# Reading a nanobody interface on an anti-anti-sigma factor, one substitution at a time

The target is a bacterial anti-anti-sigma factor, and the binder is a nanobody.

Target sequence: MGVPLIEHDRYLLVPIQSRLTDTELSELRAALLRWVREQHPRGVMIDVTLLDVLDAYAVRTLSDVGHWARLGGAPTVVVGIRSEVAQAMDRFGLAFEEVATAPNWAEGLRVLAESA

Starting nanobody: QVQLVESGGGLVQAGGSLRLSCAASGFTFEIEPVWWYRQAPGKEREWVAAILLSEGITWYADSVKGRFTISRDNAKNTVYLQMNSLKPEDTAVYYCNVYVDISPGRVDGYWGQGTQVTVSA

Computed backbone of the complex, before any changes:
């Protein structure tokens, strides 16, 4: 699994390159929360633009990251939810919990800065 | 119609350089970042570099940091990836990926067809 973890200006930036298996998502969750605990970032941005599907497990897992990261002092924003993905999530009653969403990286960085 | 075309790939000896281009037509790079990814045979697509044009911020994967530079030519509606000190491990099809507004608050991604980079020992 090659999800890059990028540090910029004390933010943790996570561009997800491809759909992850449930195991890979669980591993990503653990890695993100370890980073938050050890590095104390100002926030977490997760970019899902390359994902053409976000199923219930993915939404719950990323929401769980948001929950625990926020308790560790790092708000989370998800950016890049494509229109087709958002429509599918709406049809299946899926919504992110404990994380903000933003359309793009510039707005996501602004949301994180305002949440601090 | 929105089109995104990568070019500049080719065969190069290890230690050499190539400059990849990602040219947009039918839109401008209004939505950021602009991304470079690559996919080697039998491997998953991996991120290489990104540029946040409005802020002048660039990011690089650890495997290419210090060797690759992403830039933009505003006059040509083109983003570049300058690849120096190339290694056989850099052999892959290189893709750019961009985001396009389709409605207020909604963003879609577009991929180019890719350009092959082959680095021989």
């Amino acid at each position: 699994m090659g999800v890059p973890l990028i540090e910029h200006d004390r933010y943790l930036l996570v561009p997800i390159q491809s759909r992850l298996t449930d195991t890979e998502l669980s591993e990503l969750r653990a890695a993100l929360l370890r980073w938050v605990r050890e590095q104390h970032p100002r926030g977490v941005m997760i970019d899902v633009t390359l994902l053409d599907v976000l199923d219930a497990y993915a939404v719950r897992t990323l929401s769980d990251v948001g929950h625990w990261a926020r308790l560790g002092g790092a708000p989370t924003v998800v950016v890049g939810i494509r229109s087709e993905v958002a429509q599918a999530m709406d049809r299946f009653g899926l919504a992110f919990e404990e994380v903000a969403t933003a359309p793009n990286w510039a707005e996501g960085l602004r949301v994180l800065a305002e949440s601090a | 119609q929105v089109q995104l075309v990568e070019s500049g790939g080719g065969l190069v000896q290890a230690g050499g350089s190539l400059r990849l281009s990602c040219a947009a037509s039918g839109f401008t790079f209004e939505i950021e970042p602009v991304w470079w990814y690559r996919q080697a045979p039998g491997k998953e697509r991996e991120w290489v570099a990104a540029i946040l044009l409005s802020e002048g911020i660039t990011w690089y994967a650890d495997s290419v940091k210090g060797r690759f530079t992403i830039s933009r030519d505003n006059a040509k509606n083109t983003v570049y990836l300058q690849m120096n000190s190339l290694k056989p491990e850099d052999t892959a099809v290189y893709y750019c990926n961009v985001y396009v507004d389709i409605s207020p608050g909604r963003v879609d991604g577009y991929w180019g067809q890719g350009t092959q980079v082959t680095v021989s020992a």

Every structure and every binding outcome described here was calculated by a model; none was measured in a laboratory.

## CDR3 and CDR2

The first design combined two CDR3 substitutions, Y99->N and G109->A. Computed binding went down, so the starting design was kept. Neither version gave a pose the model could settle on, so no contact accounts for the drop. Chemically, Y99->N exchanges a large aromatic ring for a small polar amide, while G109->A adds a single methyl group. Since they were made together, neither can be blamed alone.

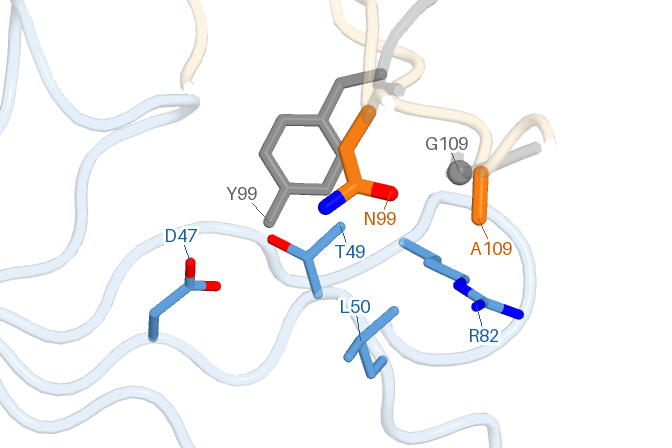
Y99->N and G109->A near target residues D47, T49, L50 and R82, with the old side chains gray, the new ones orange and the target's residues blue. Throughout, dashed lines are the polar contacts of just the one model drawn; the text counts only contacts that most of the models share.

The next design carried V107->P, also in CDR3. It came out behind in the prediction, and the starting design remained the reference. Proline restricts the backbone more than valine does, which may not have suited this loop. With no dependable pose before or after, that is only a guess.

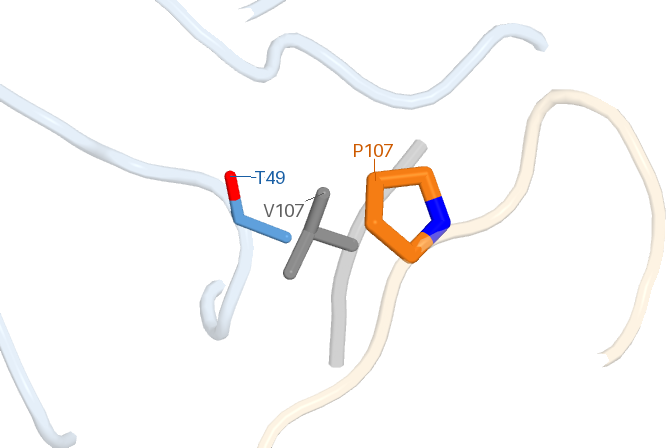
V107->P, with the old binder laid onto the new pose, near target residue T49.

Position 99 was then changed by itself: Y99->I. The predicted effect was negative, and Y99 stayed. Isoleucine is greasy but lacks tyrosine's ring and hydroxyl group. The model placed neither side chain reliably, so the contacts cannot say which loss mattered.

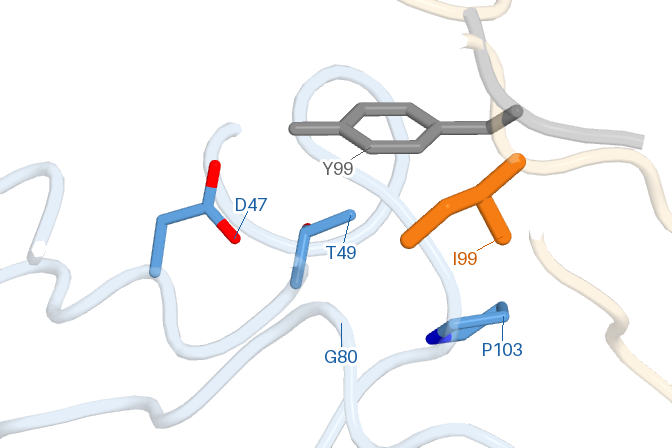
Y99->I near target residues D47, T49, G80 and P103.

In CDR2, the substitution was W59->H. Computed binding fell, and W59 was retained. Histidine keeps an aromatic ring but is smaller and more polar than tryptophan, so lost greasy surface is a possible reason. Again, no trustworthy contacts were available to test the idea.

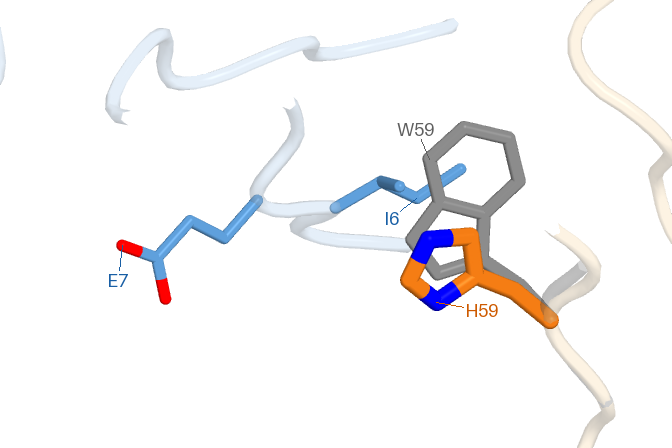
W59->H, with the old binder laid onto the new pose, near target residues I6 and E7.

Close by in sequence, I57->N replaced a greasy CDR2 side chain with a polar one. This design also ended up behind in the prediction, leaving the starting design unchanged. A loss of nonpolar surface could be responsible, but the uncertain poses offer no support either way.

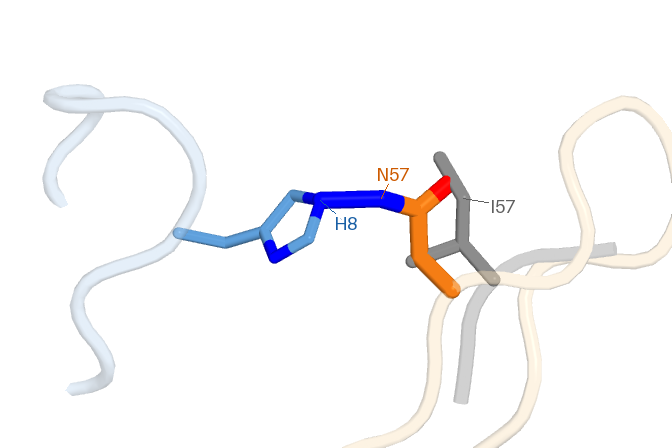
I57->N near target residue H8.

Position 99 was revisited with Y99->H. The predicted effect was negative, and tyrosine was kept once more. Histidine is aromatic like tyrosine, so a ring alone was evidently not enough to preserve the computed binding. The model still gave no reliable contacts to explain why.

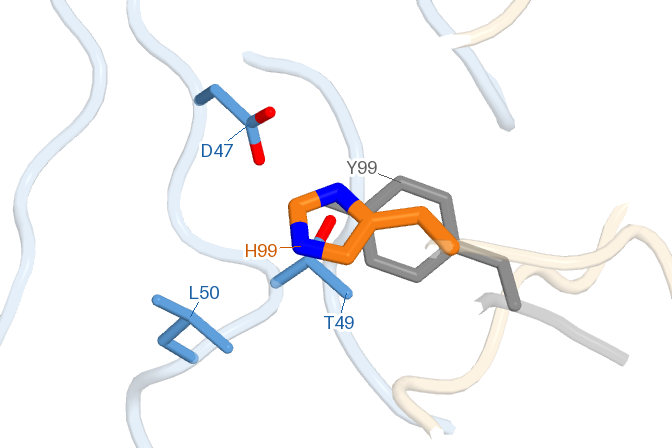
Y99->H near target residues D47, T49 and L50.

## CDR1 and CDR3 together

This design paired P33->M in CDR1 with Y99->R in CDR3. Computed binding rose by a large margin, and both substitutions were carried forward. The binder now had a settled predicted pose. Its M33 lay against W105, in a helix of the target, while its R99 formed a salt bridge with the target's D47 and both hydrogen-bonded to and packed against T49. Opposite charges probably make arginine a good partner for D47, and flexible, greasy methionine is a natural neighbor for a tryptophan. The pair was never split, so the gain belongs to both.

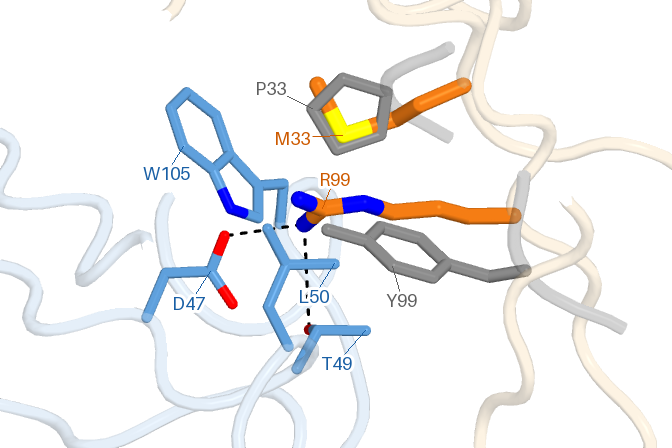
Y99->R and P33->M near target residues D47, T49, L50 and W105.

## CDR2 and the CDR3 loop

Next came L52->I in CDR2 with D101->Y in CDR3. The predicted effect was strongly negative, and neither substitution was kept. In the best design so far, the binder's L52 packed against the target's A106, and its D101 hydrogen-bonded to N104. With both changed, the model no longer found a dependable pose. Tyrosine is much bulkier than aspartate, which may have disturbed the loop, but the result does not separate the two changes.

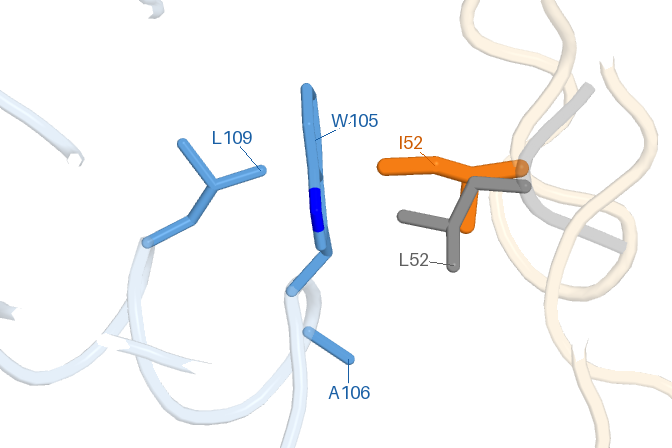
L52->I near target residues W105, A106 and L109.

The CDR3 substitution V107->L followed. It came out behind in the prediction, so V107 stayed. Valine had rested against the target's G80; leucine instead packed against T49 and N104. The change also removed a repulsive closeness between the binder's D108 and the target's E84, which ought to have helped. The contacts therefore do not explain the loss, though leucine's larger size may fit less well beside G80.

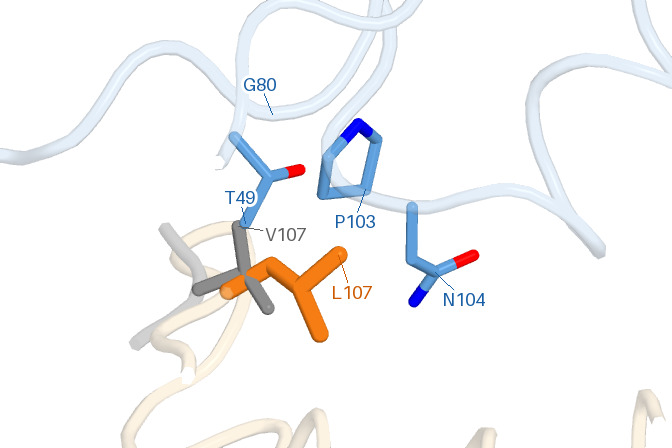
V107->L near target residues T49, G80, P103 and N104.

Two residues earlier, the substitution was G105->D. Computed binding went up, and D105 joined the best design so far. Glycine had made only slight contact with the target's I81 and P103, and aspartate kept just a light touch on P103. Nothing in those contacts accounts for the gain.

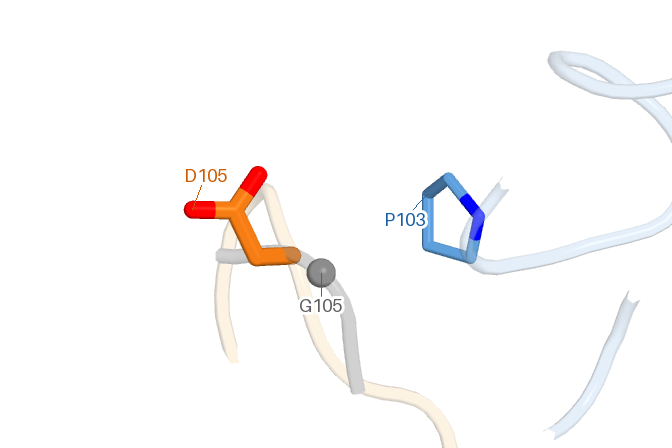
G105->D near target residue P103.

D101->N and P104->M were then made together. Computed binding was essentially unchanged, and the best design so far was left alone. The binder's N101 kept the hydrogen bond to the target's N104, and M104, like the proline before it, only grazed P103. Asparagine is polar but uncharged, so a negative charge at position 101 may not be essential.

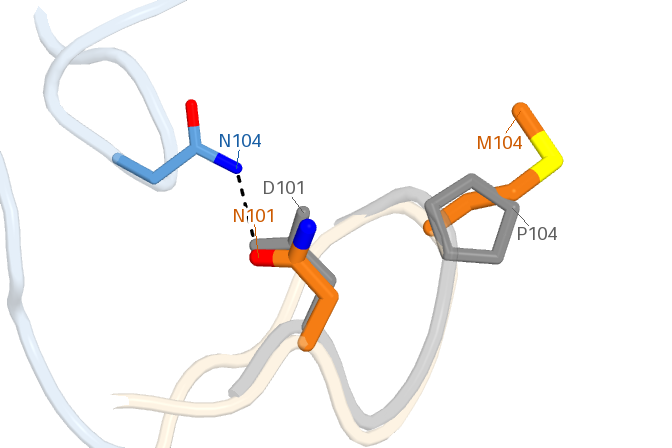
D101->N and P104->M near target residue N104.

## CDR1 and the base of CDR3

In CDR1, E32->D shortened an acidic side chain by one carbon. The prediction showed no real difference, and E32 was retained. Glutamate had packed against the target's N104 and hydrogen-bonded to the backbone of W105 and A106. Aspartate kept the packing but lost those hydrogen bonds, perhaps because it is shorter. Their loss carried little visible cost in the prediction.

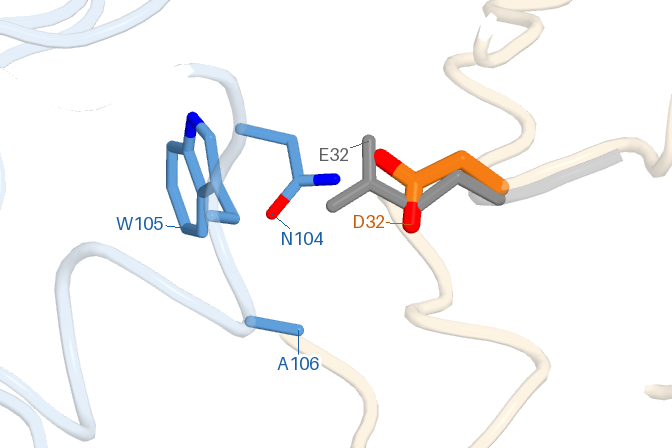
E32->D near target residues N104, W105 and A106.

The following design combined R99->N and D105->I in CDR3. Computed binding dropped sharply, and both original residues stayed. The salt bridge to the target's D47 and the contacts with T49 disappeared, along with any settled pose. Asparagine carries no charge to pair with D47, a likely part of the problem. Even so, D105 changed too, so the fall cannot be assigned to R99 alone.

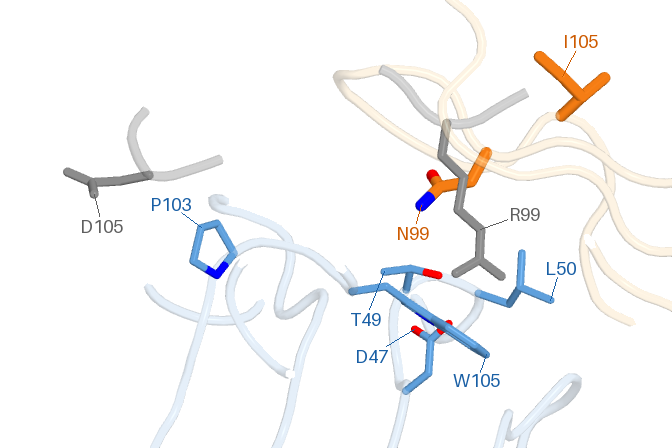
R99->N and D105->I near target residues D47, T49, L50, P103 and W105.

Back in CDR1, W35->Y was made alone. It finished far behind in the prediction, and W35 was kept. The tryptophan had packed against the target's P15 and W105. With tyrosine there, the model lost its dependable pose. Both residues are aromatic, but tyrosine is smaller and more polar, so it probably covers less of this greasy patch.

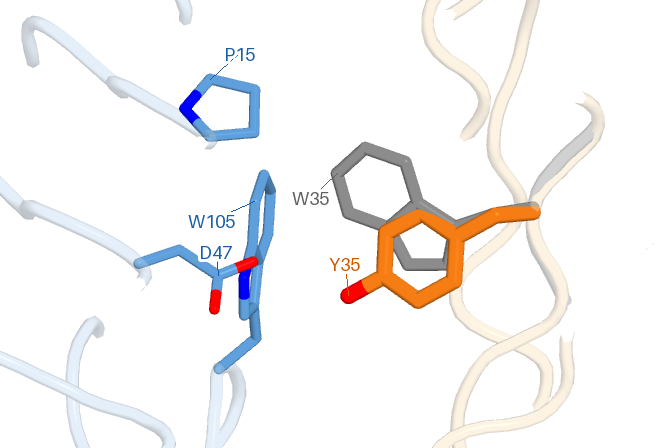
W35->Y, with the variant laid onto the earlier design's pose, near target residues P15, D47 and W105.

## The far end of CDR3, and CDR1

Position 106 was changed from a charged residue to a greasy one: R106->L. The predicted effect was negative, and arginine was retained. Both side chains packed against the target's S83, and the variant even gained a hydrogen bond from the binder's R45 to the backbone of Q17. The contact list does not account for the loss; a nonpolar side chain may simply suit polar S83 less well.

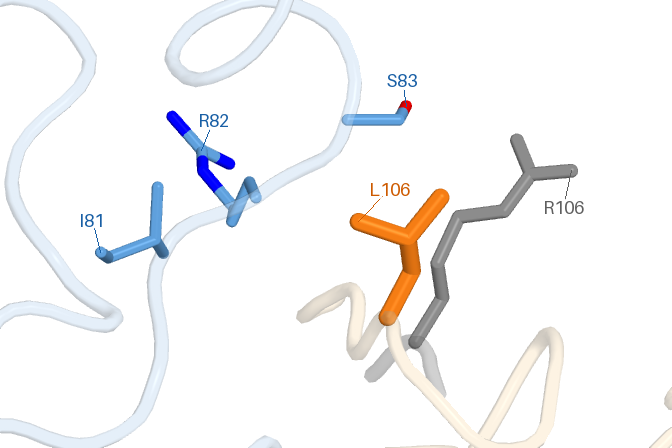
R106->L near target residues I81, R82 and S83.

V107->L was tried a second time, now with D105 in place. Computed binding went down again, and V107 stayed. Leucine once more gave up the valine's contact with the target's G80 and packed against T49, while the binder's R99 lost its hydrogen bond to T49. The larger side chain may crowd this spot, an idea that fits both attempts.

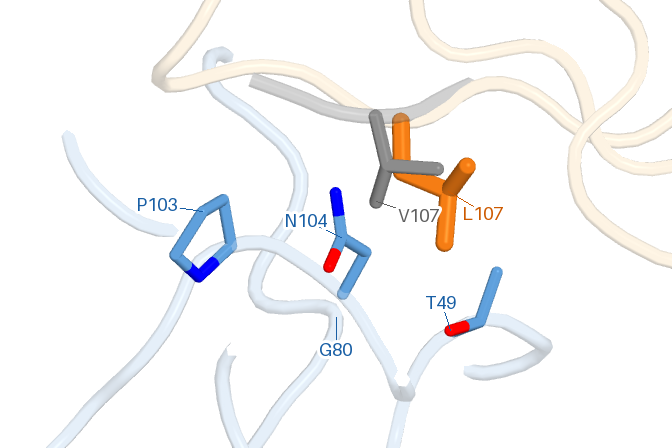
V107->L near target residues T49, G80, P103 and N104.

At position 109, G109->A was made by itself. It came out ahead in the prediction, and A109 was carried forward. Glycine had made no lasting contact with the target; alanine lightly touched T49 and R82, and the binder's V107 now also packed against N104. The added methyl group may supply a little useful surface. The same substitution had been part of the first, losing pair, but there it came with Y99->N and without a settled pose.

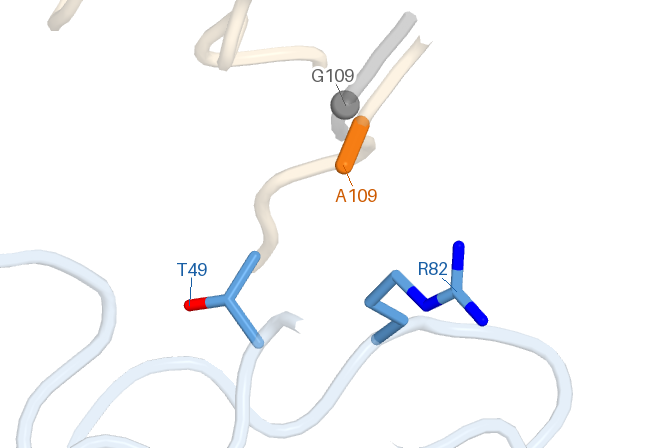
G109->A near target residues T49 and R82.

Position 106 was then tested with R106->T. The prediction was level with the best design so far, which was left unchanged. Threonine still packed against the target's S83, although the binder's V107 lost its contact with N104. Threonine is polar but uncharged, so polarity may matter more here than arginine's positive charge.

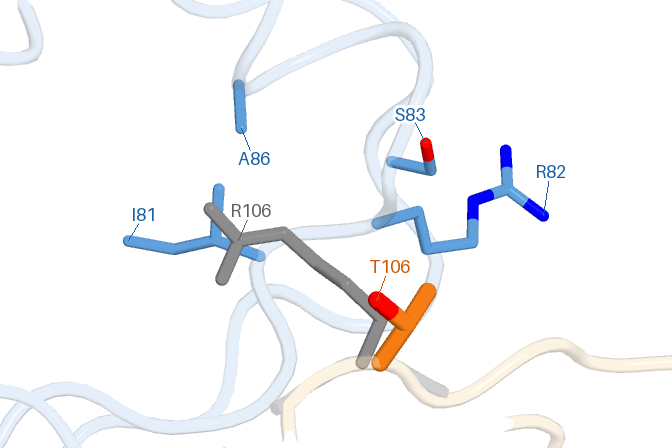
R106->T near target residues I81, R82, S83 and A86.

The next design joined two CDR1 substitutions, E32->Y and W35->I. Computed binding fell steeply, and neither was adopted. The binder's Y32 still packed against the target's N104 but lost the hydrogen bonds to the backbone of W105 and A106, while I35 had no lasting contact in place of W35's packing on P15 and W105. The binder's W59 also lost its hydrogen bond to H8. New contacts from R106 to A86 and from V107 to P103 did not make up for this. The pair cannot be separated directly, but W35->Y alone had also been costly, which points toward the missing tryptophan.

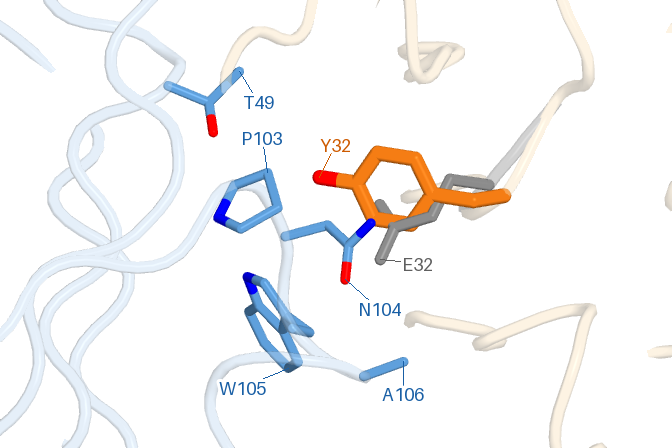
E32->Y near target residues T49, P103, N104, W105 and A106.

## The assembled interface

The best design overall was the one carrying P33->M, Y99->R, G105->D and G109->A. Its computed binding was far ahead of the starting design's, and its predicted interface was confident.

Best design: QVQLVESGGGLVQAGGSLRLSCAASGFTFEIEMVWWYRQAPGKEREWVAAILLSEGITWYADSVKGRFTISRDNAKNTVYLQMNSLKPEDTAVYYCNVRVDISPDRVDAYWGQGTQVTVSA

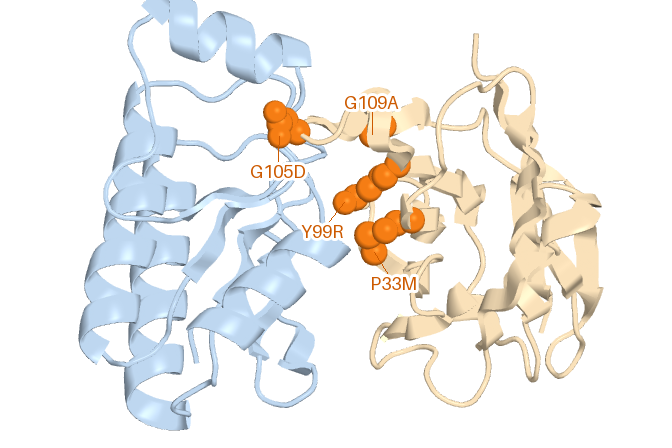
The whole complex, with the target pale blue, the binder pale orange and the side chains that differ from the start shown as orange spheres.

## What this target wants from a binder

The predictions favor a broad greasy surface anchored by aromatic residues. The binder's W35 packs against the target's P15 and W105, and replacing it was very costly both times, once alone and once alongside E32->Y. W59 covers I6, H8, L13 and W105; histidine there was unfavorable, though it was tested before any settled pose existed. M33 and L52 add nonpolar contacts to W105 and A106, but their own contributions were never isolated.

At position 99, the predictions favor a positive charge facing D47. Asparagine, isoleucine and histidine all fell behind tyrosine, the first of them in a pair, and arginine came out ahead in company with M33. Position 101 appears to need a side chain that can hydrogen-bond to N104, with or without a charge. At position 32, either acidic residue served equally well.

Along the rest of CDR3, position 106 tolerated polar arginine or threonine but not greasy leucine. Position 107 favored compact valine over leucine or proline. Alanine at 109 and aspartate at 105 were each favorable when introduced alone, though the contacts leave the benefit of D105 unexplained.

The framework also takes part: the binder's W47 packs against P4 and I6, and R45 hydrogen-bonds to the backbone of Q17. In CDR3, D108 forms a salt bridge with R82. None of these three was varied, so keeping them is a cautious choice, not a tested rule. Above all, the predictions advise against shrinking W35, and against removing the charge that faces D47 without a good replacement.